# Editing a minibinder against DinB

A tyrosine on one helix of damage-inducible protein DinB sat at the heart of this site, offering a ring to lean against and a hydroxyl for hydrogen bonding. The starting design, an 82-residue minibinder, faced the site with a three-stranded sheet. All structures and outcomes here came from computation, and none was measured at the bench.

Target sequence: MGSTIMTSSILRELDKEVPSTRNCLERVPENLYGYKPHPTSMELGYLTTLVAQIPLWIAAMIENGEIDLATFTRLSPKSTTEMVSYFEDNIYKAKTSLHNIKDEDLSRTFTLKTQGKVLISQKLEESISEAINHWIHHRGQLTVYMRMNGIPVPSIYGPSADENPFK

Starting design: MSDSDDNEEQFKKLMSMIKNKKAKVLEAWFIPVEEDGEESIIAIVFLRNADDDDDDGGEKVAVVDLDAEQKEELLDAVEENQ

A model of the two together, with the target as the first chain:
């Protein structure tokens, strides 16, 4: 029976990040999805989609051992309700994939490709860690977009200007 | 068709799509790569076709190899597409 100390730790980390992420996603109205803070910035809807989608990247890393950016299917949710549903489905897939592997599986090679050309080749564990960091990075960006549009920012790792989880 | 000719054709198509606003640029990555001491740039451009905002597979990815001059051309085109 293989160890699951590391995979269980990743699952707990994922679980801890879900509630505040869902709170962000559900508060962004779809009529603001076209908003950009600067002409070269991502649209709010595109950024929101990235935040909702990255758990699916984790599932694909585990299930397929590779992602090809040219062929990876991308949904573009058009409403707040669809965006939250998309996130929930993606989280479910990520958690299911993590439950189905053992610590020794984390040493497998993951490859990120584009049109078959290898961009990154590294241990699966490193790629999952980077995906979680990438997800949290974009969630941080999302809270700035939210603030700029007067959307209440949820508590994340502690109080925000709008919420104090210690009350 | 050689990989070099195919890449140049893909670059021209991408530039045309962006400059003529046939596609909206959602995101662009410029990844420096090194192969046997030679440097080049892989551009990965995430696009949405401008003629409809459908709910499904309207998003596409374009991948091209660039030199420094082509990178500057693409960056300018992306900025003007915004």
């Amino acid at each position: 029976m293989g160890s699951t100390i590391m995979t269980s730790s990743i699952l707990r980390e994922l679980d801890k990040e879900v509630p505040s992420t869902r709170n962000c996603l559900e508060r962004v109205p779809e009529n603001l999805y076209g908003y950009k803070p600067h002409p070269t910035s991502m649209e709010l809807g595109y950024l929101t989609t990235l935040v909702a989608q990255i758990p699916l990247w984790i599932a694909a890393m585990i299930e397929n051992g590779e992602i090809d950016l040219a062929t990876f299917t991308r949904l573009s949710p058009k409403s707040t309700t669809e965006m939250v549903s998309y996130f929930e489905d993606n989280i479910y897939k990520a958690k299911t994939s993590l439950h189905n592997i053992k610590d020794e599986d984390l040493s497998r090679t993951f490859t990120l490709k584009t049109q078959g050309k290898v961009l990154i080749s590294q241990k699966l564990e490193e790629s999952i860690s980077e995906a979680i960091n990438h997800w949290i990075h974009h969630r941080g960006q999302l809270t700035v977009y939210m603030r700029m549009n007067g959307i209440p920012v949820p508590s994340i790792y502690g109080p925000s200007a709008d919420e104090n989880p210690f009350k | 068709m050689s990989d070099s000719d195919d890449n140049e054709e893909q670059f021209k198509k991408l530039m045309s799509m962006i400059k003529n606003k046939k596609a909206k640029v959602l995101e662009a990555w410029f990844i420096p790569v090194e192969e046997d001491g030679e440097e080049s740039i892989i551009a990965i451009v995430f696009l949405r076709n401008a003629d409809d905002d459908d709910d499904d597979g309207g998003e596409k990815v374009a991948v091209v190899d660039l030199d420094a001059e082509q990178k500057e051309e693409l960056l300018d085109a992306v900025e003007e597409n915004q």

The tyrosine was target Y46, flanked by the target's charged E43 and R74. The sheet also reached target L69 and a strand region around T114 and K117. Each design was built on the template, the best sequence so far, and compared with it. Edits always refer to the binder.

## 1. Q10I, F46M, D53E, V61F

On the binder's sheet, F46 lay against target R74 and V61 against target A70. Helical Q10 grazed target Q115, and loop residue D53 had no regular partner.

The calculation disfavored the set, giving no reliable pose. Losing the flat ring beside the arginine or crowding the alanine could have been responsible, but the edits could not be separated.

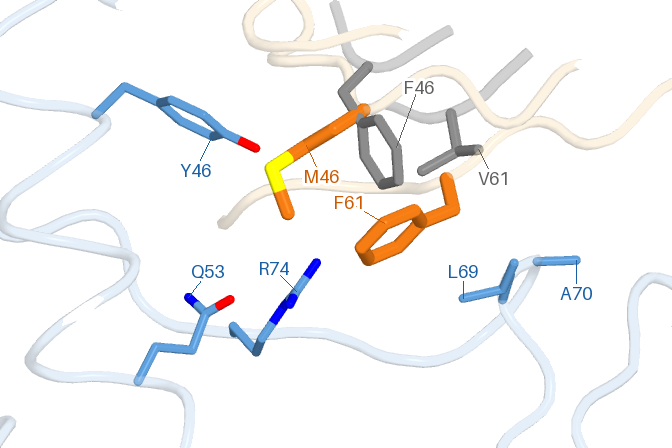
Binder edits V61F and F46M near target L69, A70 and R74, with old side chains gray, new ones orange and target residues blue. These views use one predicted model apiece and draw its polar contacts as dashes; the description keeps to bonds found in a majority of the models.

## 2. Q10H, V63G

V63, on the third strand, rested against target T114 and Q115, while Q10 brushed the latter.

The pair was predicted to be tolerated, and the template stayed. G63 only skimmed those residues and H10 made no lasting contact, suggesting that the valine's packing contributed little.

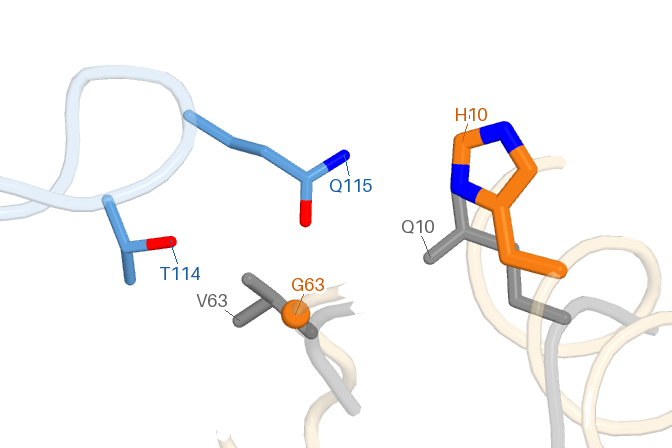
V63G and Q10H with target T114 and Q115.

## 3. I42A, R48L

Both positions lay on the second strand. I42 leaned on target K117, and R48 formed a salt bridge with target E43, though it also sat near the like charge of target K78.

The result was a predicted loss, with no dependable pose. Leucine cannot form the salt bridge and alanine offers little packing surface, so either edit may have mattered.

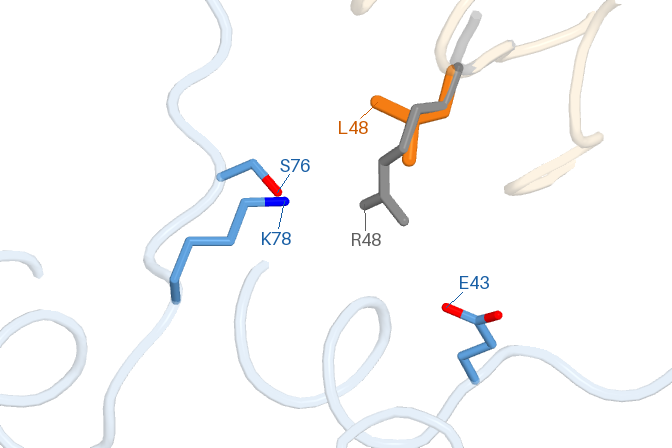
R48L, laid onto the template's pose, with target E43, S76 and K78.

## 4. Q10R, L26N, D55E, Q82E

L26, on the first strand, touched target Y46. Terminal Q82 hydrogen-bonded to target K36 and met P39. Q10 grazed target Q115, and D55 had no consistent contact.

Predicted binding was about unchanged, so nothing was kept. N26 still met the tyrosine, and E82 formed a salt bridge with target K36. Binder E59 gained a hydrogen bond to target Y46 but lost one to S76, and binder K24 lost its bridge to target E43. These shifts may have cancelled out.

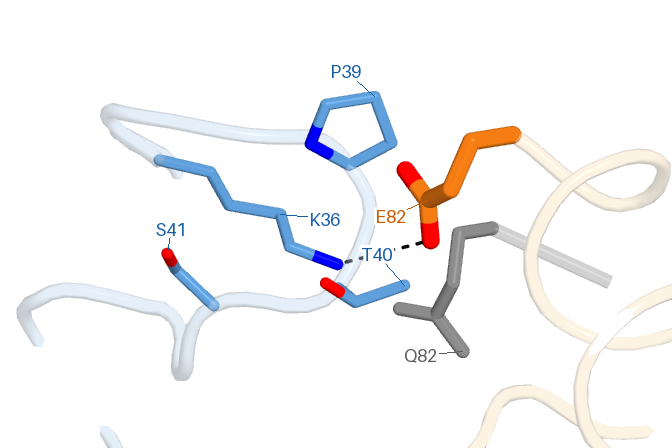
Q82E with target K36, P39 and T40.

## 5. E27M, I44V, D53L

E27, on the first strand, lay against target Y46 and hydrogen-bonded to it. I44, on the second, touched target L69 and T114. D53 had no steady partner.

These edits were predicted to be damaging, and no trustworthy pose emerged. Methionine lacks the carboxylate that accepted the tyrosine's hydrogen bond, making it a plausible but unproven cause.

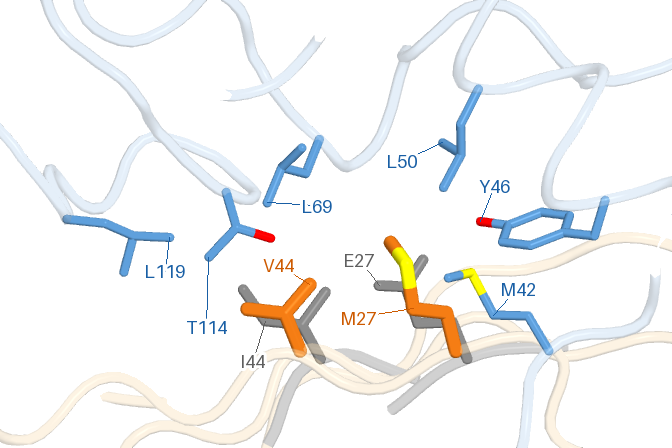
E27M and I44V with target Y46, L69 and T114.

## 6. E27F, D53E

An aromatic ring replaced E27, the hydrogen-bond partner of target Y46, while the unengaged D53 was lengthened.

This design was expected to be a weaker binder and had no reliable pose. Since the loop edit kept its charge, suspicion fell mainly on F27, whose ring could not stand in for the polar bond.

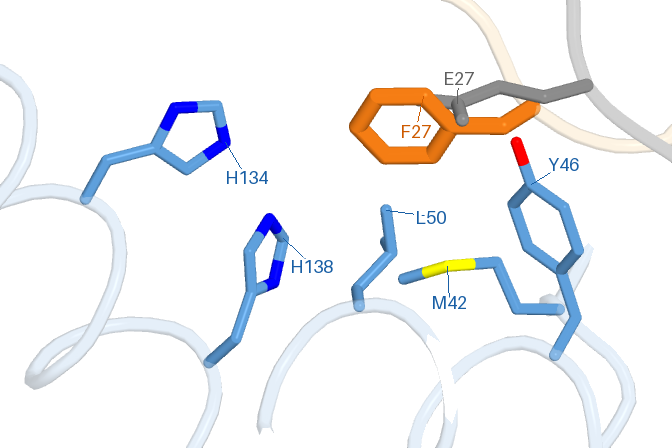
E27F with target M42, Y46 and L50.

## 7. E27W, V63R

Larger side chains replaced E27, beside target Y46, and V63, beside target T114 and Q115.

The calculation disfavored the pair and could not place the binder with confidence. Tryptophan removed the carboxylate, and arginine may have been crowded or repelled near target K117.

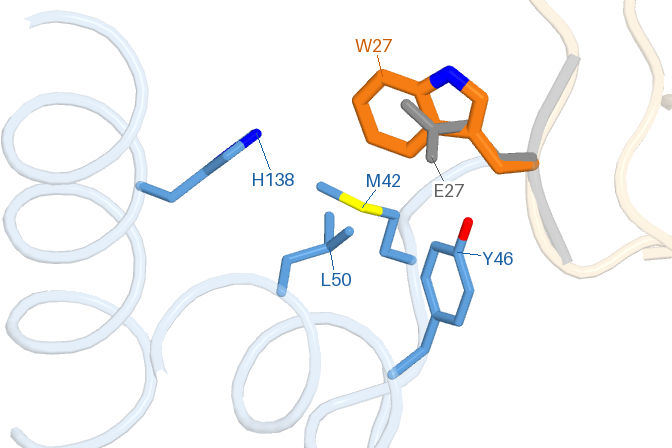
E27W, laid onto the template's pose, with target M42, Y46 and L50.

## 8. Q10N, D54W

Q10 had only a glancing contact with target Q115, and D54, in the acidic loop, had no persistent one.

The edits were predicted to be neutral and were not carried forward. W54 merely brushed target S76 and K78, N10 found no partner, and binder I44 lost touch with target L69. The large ring apparently found no pocket to fill.

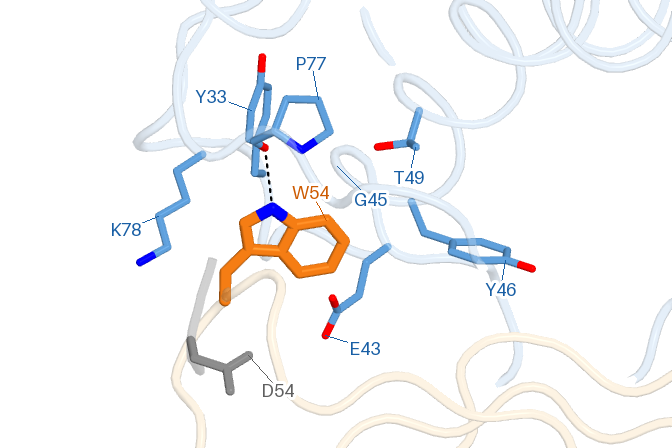
D54W, with the old binder laid onto the new pose, near target Y46, P77 and K78.

## 9. E27I, R48T

E27 supplied the hydrogen bond to target Y46, and R48 the salt bridge to target E43.

Replacing both brought a predicted loss and left the pose uncertain. Neither new side chain carried a charge, so the binder had probably given up neighboring polar anchors on the same target helix.

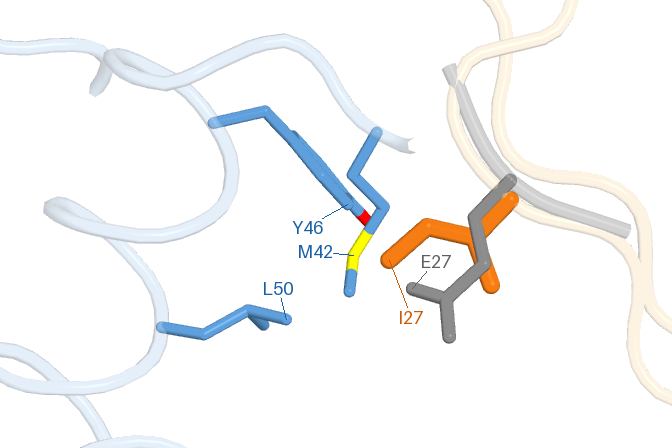
E27I, laid onto the template's pose, with target M42, Y46 and L50.

## 10. E59I, Q82N

Loop residue E59 formed a salt bridge with target R74 and a hydrogen bond with S76. Q82 bonded to target K36 and touched P39.

The pair was predicted to be advantageous and became the template. I59 nestled against target Y46, R74, L75 and S76. Its backbone hydrogen-bonded to that of target R74, as binder G57's did to target S76. N82 hardly reached target K36, binder V63 left target T114, and binder D65 lost its bridge to target K117. Close pairing of the two loops probably outweighed the exposed salt bridges that were lost.

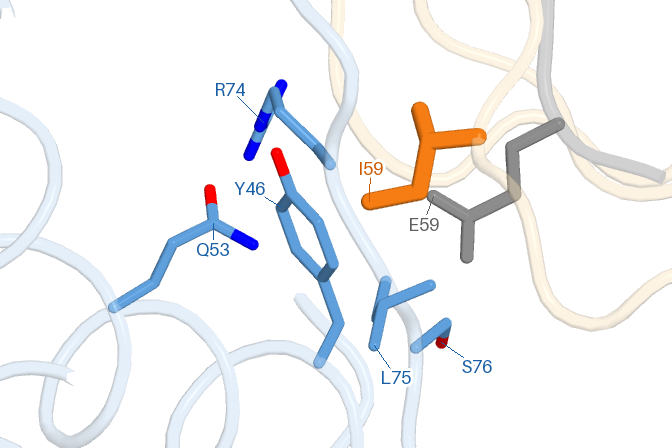
E59I with target Y46, R74, L75 and S76.

## 11. L26T, V63A

In the new template, L26 rested on target Y46 and V63 on target Q115.

The calculation strongly disfavored this design. T26 still met the tyrosine, and A63 grazed target T114. Binder K24, I31 and I44 lost their contacts with target E43, L119 and T114, respectively. Asparagine at 26 and glycine at 63 had been tolerated on the earlier template, so threonine's branching next to the backbone may have shifted the sheet's fit.

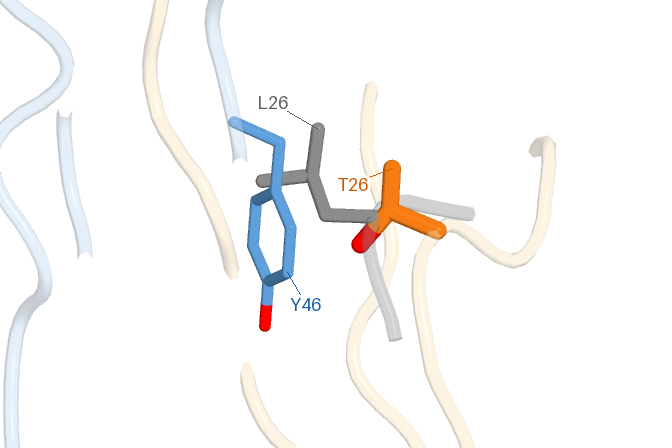
L26T with target Y46.

## 12. I31F, V63S

I31, on the first strand, touched target L119, while V63 lay against target Q115.

This design was expected to be a stronger binder and took over as the template. F31 reached both target L119 and I120, and S63 hydrogen-bonded to target T114 while touching Q115. Binder I42 gained target L119, and binder F46 and D65 recovered target R74 and K117. A broader nonpolar face and a small hydroxyl both seemed to suit the target's strands, though their shares were unresolved.

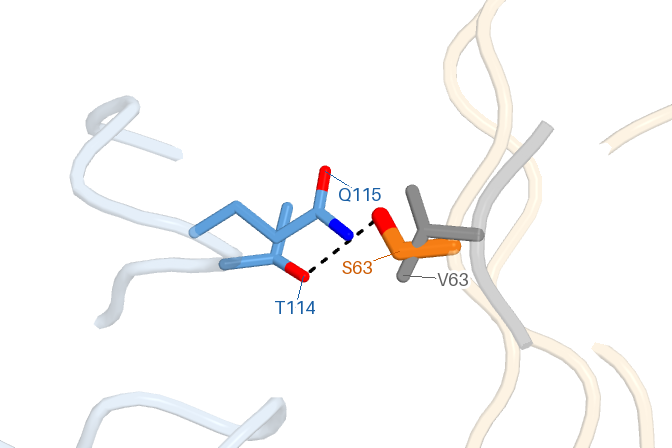
V63S with target T114 and Q115.

## 13. I42M, F46W, N82K

I42 contacted target K117 and L119, F46 lay along target R74, and N82 hydrogen-bonded to target K36 in this template.

The set was predicted to be damaging. M42 added target T114, but W46 traded target R74 for L69, and K82 left target K36 for T40. The larger ring may have fitted poorly beside the arginine, and the lysines may have repelled each other.

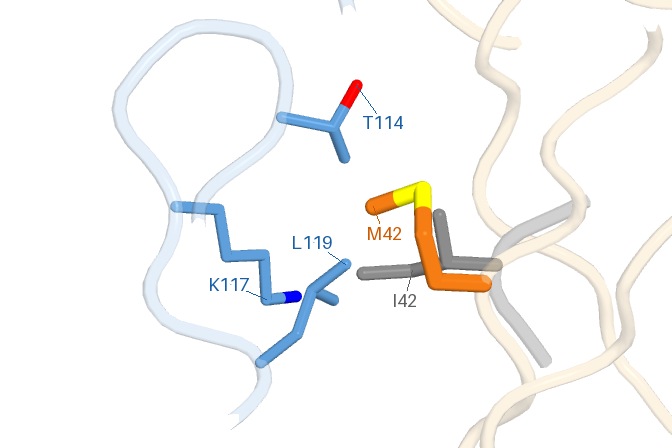
I42M with target T114, K117 and L119.

## 14. Q10E, L26I

Q10 skimmed target Q115, and L26 sat against target Y46.

A large predicted loss followed. E10 had no stable contact and I26 still touched the tyrosine, but binder F46 left target R74, and the backbone bonds from binder G57 and I59 disappeared. Isoleucine branches next to the backbone as threonine does, which again suggested a shape problem at 26, although neither was tested alone.

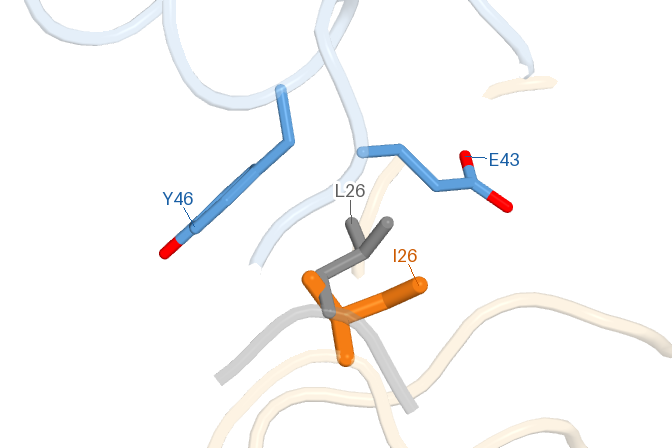
L26I with target E43 and Y46.

## 15. N7Q, E27D, G58L

E27 touched target M42 and Y46 and hydrogen-bonded to the tyrosine. Loop residue G58 lightly contacted target R74, L75 and S76, while helical N7 had no regular partner.

The calculation favored these edits, and all entered the template. D27 kept its bond to target Y46, L58 settled against target L75, and Q7 stayed unengaged. Binder K24 lost its bridge to target E43. The likely benefit was added nonpolar contact between the loops with the carboxylate preserved.

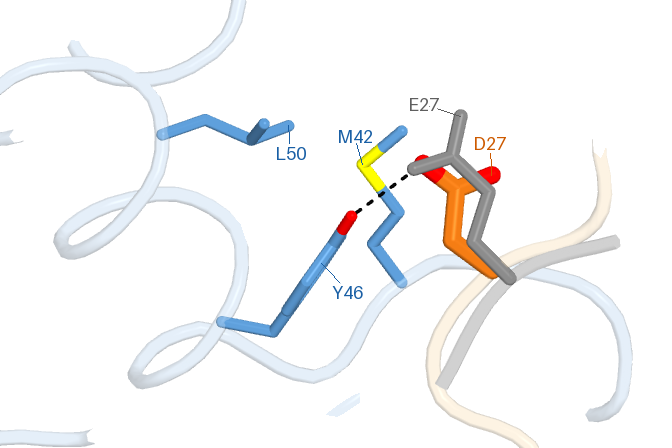
E27D with target M42, Y46 and L50.

## 16. V33I, S40V, I42V, I44V

On the sheet, V33 and S40 made no steady contact. I42 met target T114, K117 and L119, and I44 met target L69 and T114.

The outcome was a predicted gain, making this the template. I33 reached target K117, V40 remained unengaged, V42 kept only target L119, and V44 kept both partners. Contacts alone did not explain the gain, though valines may have steadied the strand. In hindsight, I44V looked an unlikely culprit in design 5.

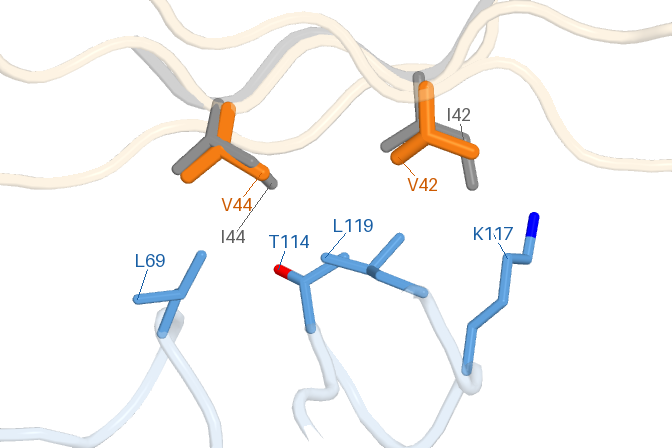
I44V and I42V with target L69, T114, K117 and L119.

## 17. D27N, D65P, E79V

D27 hydrogen-bonded to target Y46, D65 formed a salt bridge with target K117, and E79, on the second helix, touched target T40.

This design was expected to bind more weakly. N27 touched the tyrosine without bonding, P65 lost its partner, and V79 stayed on target T40. Binder F46 and L58 also left target R74 and L75, and binder D55 swapped its salt bridge to target K78 for a backbone bond. New contacts from binder I33 and I59 apparently could not offset the missing polar interactions.

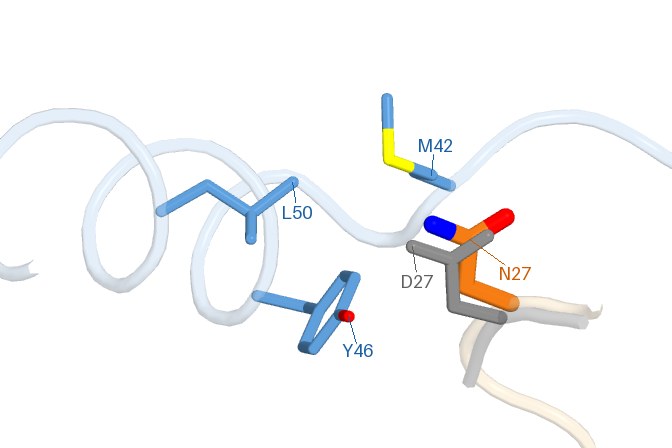
D27N with target M42, Y46 and L50.

## 18. Q10E, I33N, E35K, G57E

I33 leaned on target K117, and E35, on the same strand, formed a salt bridge with it. G57 made a backbone bond to target S76, and Q10 brushed target Q115.

The calculation disfavored the combination. N33 only grazed the target's strand, while K35 and E10 had no lasting partners. E57 kept the backbone bond and touched target L75, but lay near target E82. Binder L58 and D55 lost target L75 and K78, while binder W29 and I59 gained target H134 and S76. Mismatched charges were a likely cause.

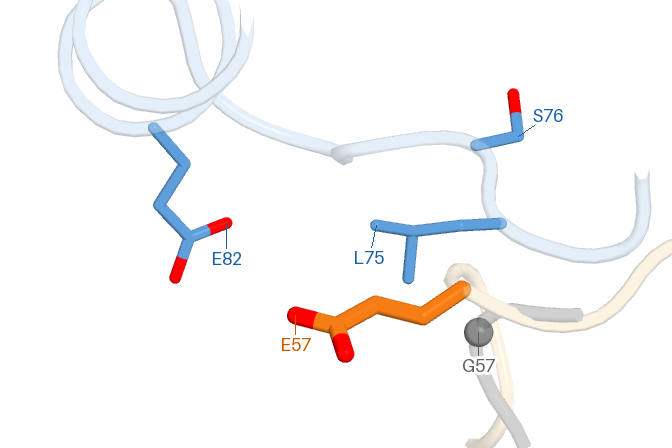
G57E with target L75, S76 and E82.

## What the predictions favor

Design 16 was the best overall, with a confidently modelled interface and far stronger predicted binding than the start. It carried the edits from designs 10, 12, 15 and 16.

Final design: MSDSDDQEEQFKKLMSMIKNKKAKVLDAWFFPIEEDGEEVIVAVVFLRNADDDDDDGLIKVASVDLDAEQKEELLDAVEENN

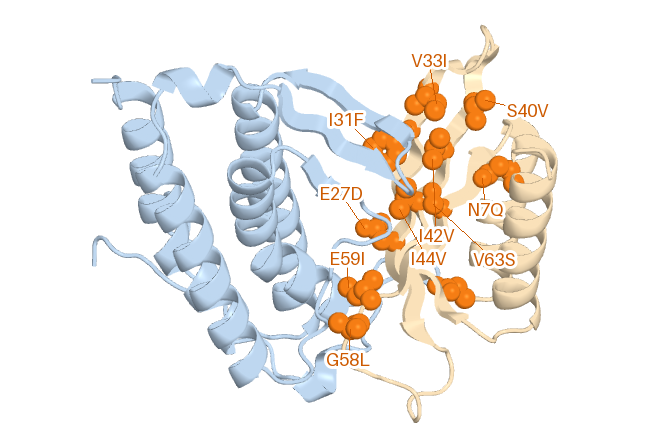
The final complex, with the target pale blue, the binder pale orange and side chains that differ from the start as orange spheres.

Edits always came in groups, so these preferences are inferences. At target Y46, the predictions favor leucine at binder 26 and a carboxylate at 27. Along the target's R74 to S76 loop, they favor phenylalanine at 46, nonpolar side chains at 58 and 59, and backbone pairing through binder G57 and I59.

The target's nonpolar patch of W57, L69, L112, L119 and I120 suited binder W29 and F31, supported by compact valines at 42 and 44. Binder S63 supplied a hydroxyl for target T114, and binder I33 a nonpolar contact for target K117. Around the rim, charges were complementary: binder R48 faced target E43, binder D55 faced target K78, and binder E35 and D65 faced target K117.

The predictions argue against uncharged replacements at binder 27 or 48, threonine or isoleucine at 26, replacing the phenylalanine at 46, and placing like charges near target K117 or E82.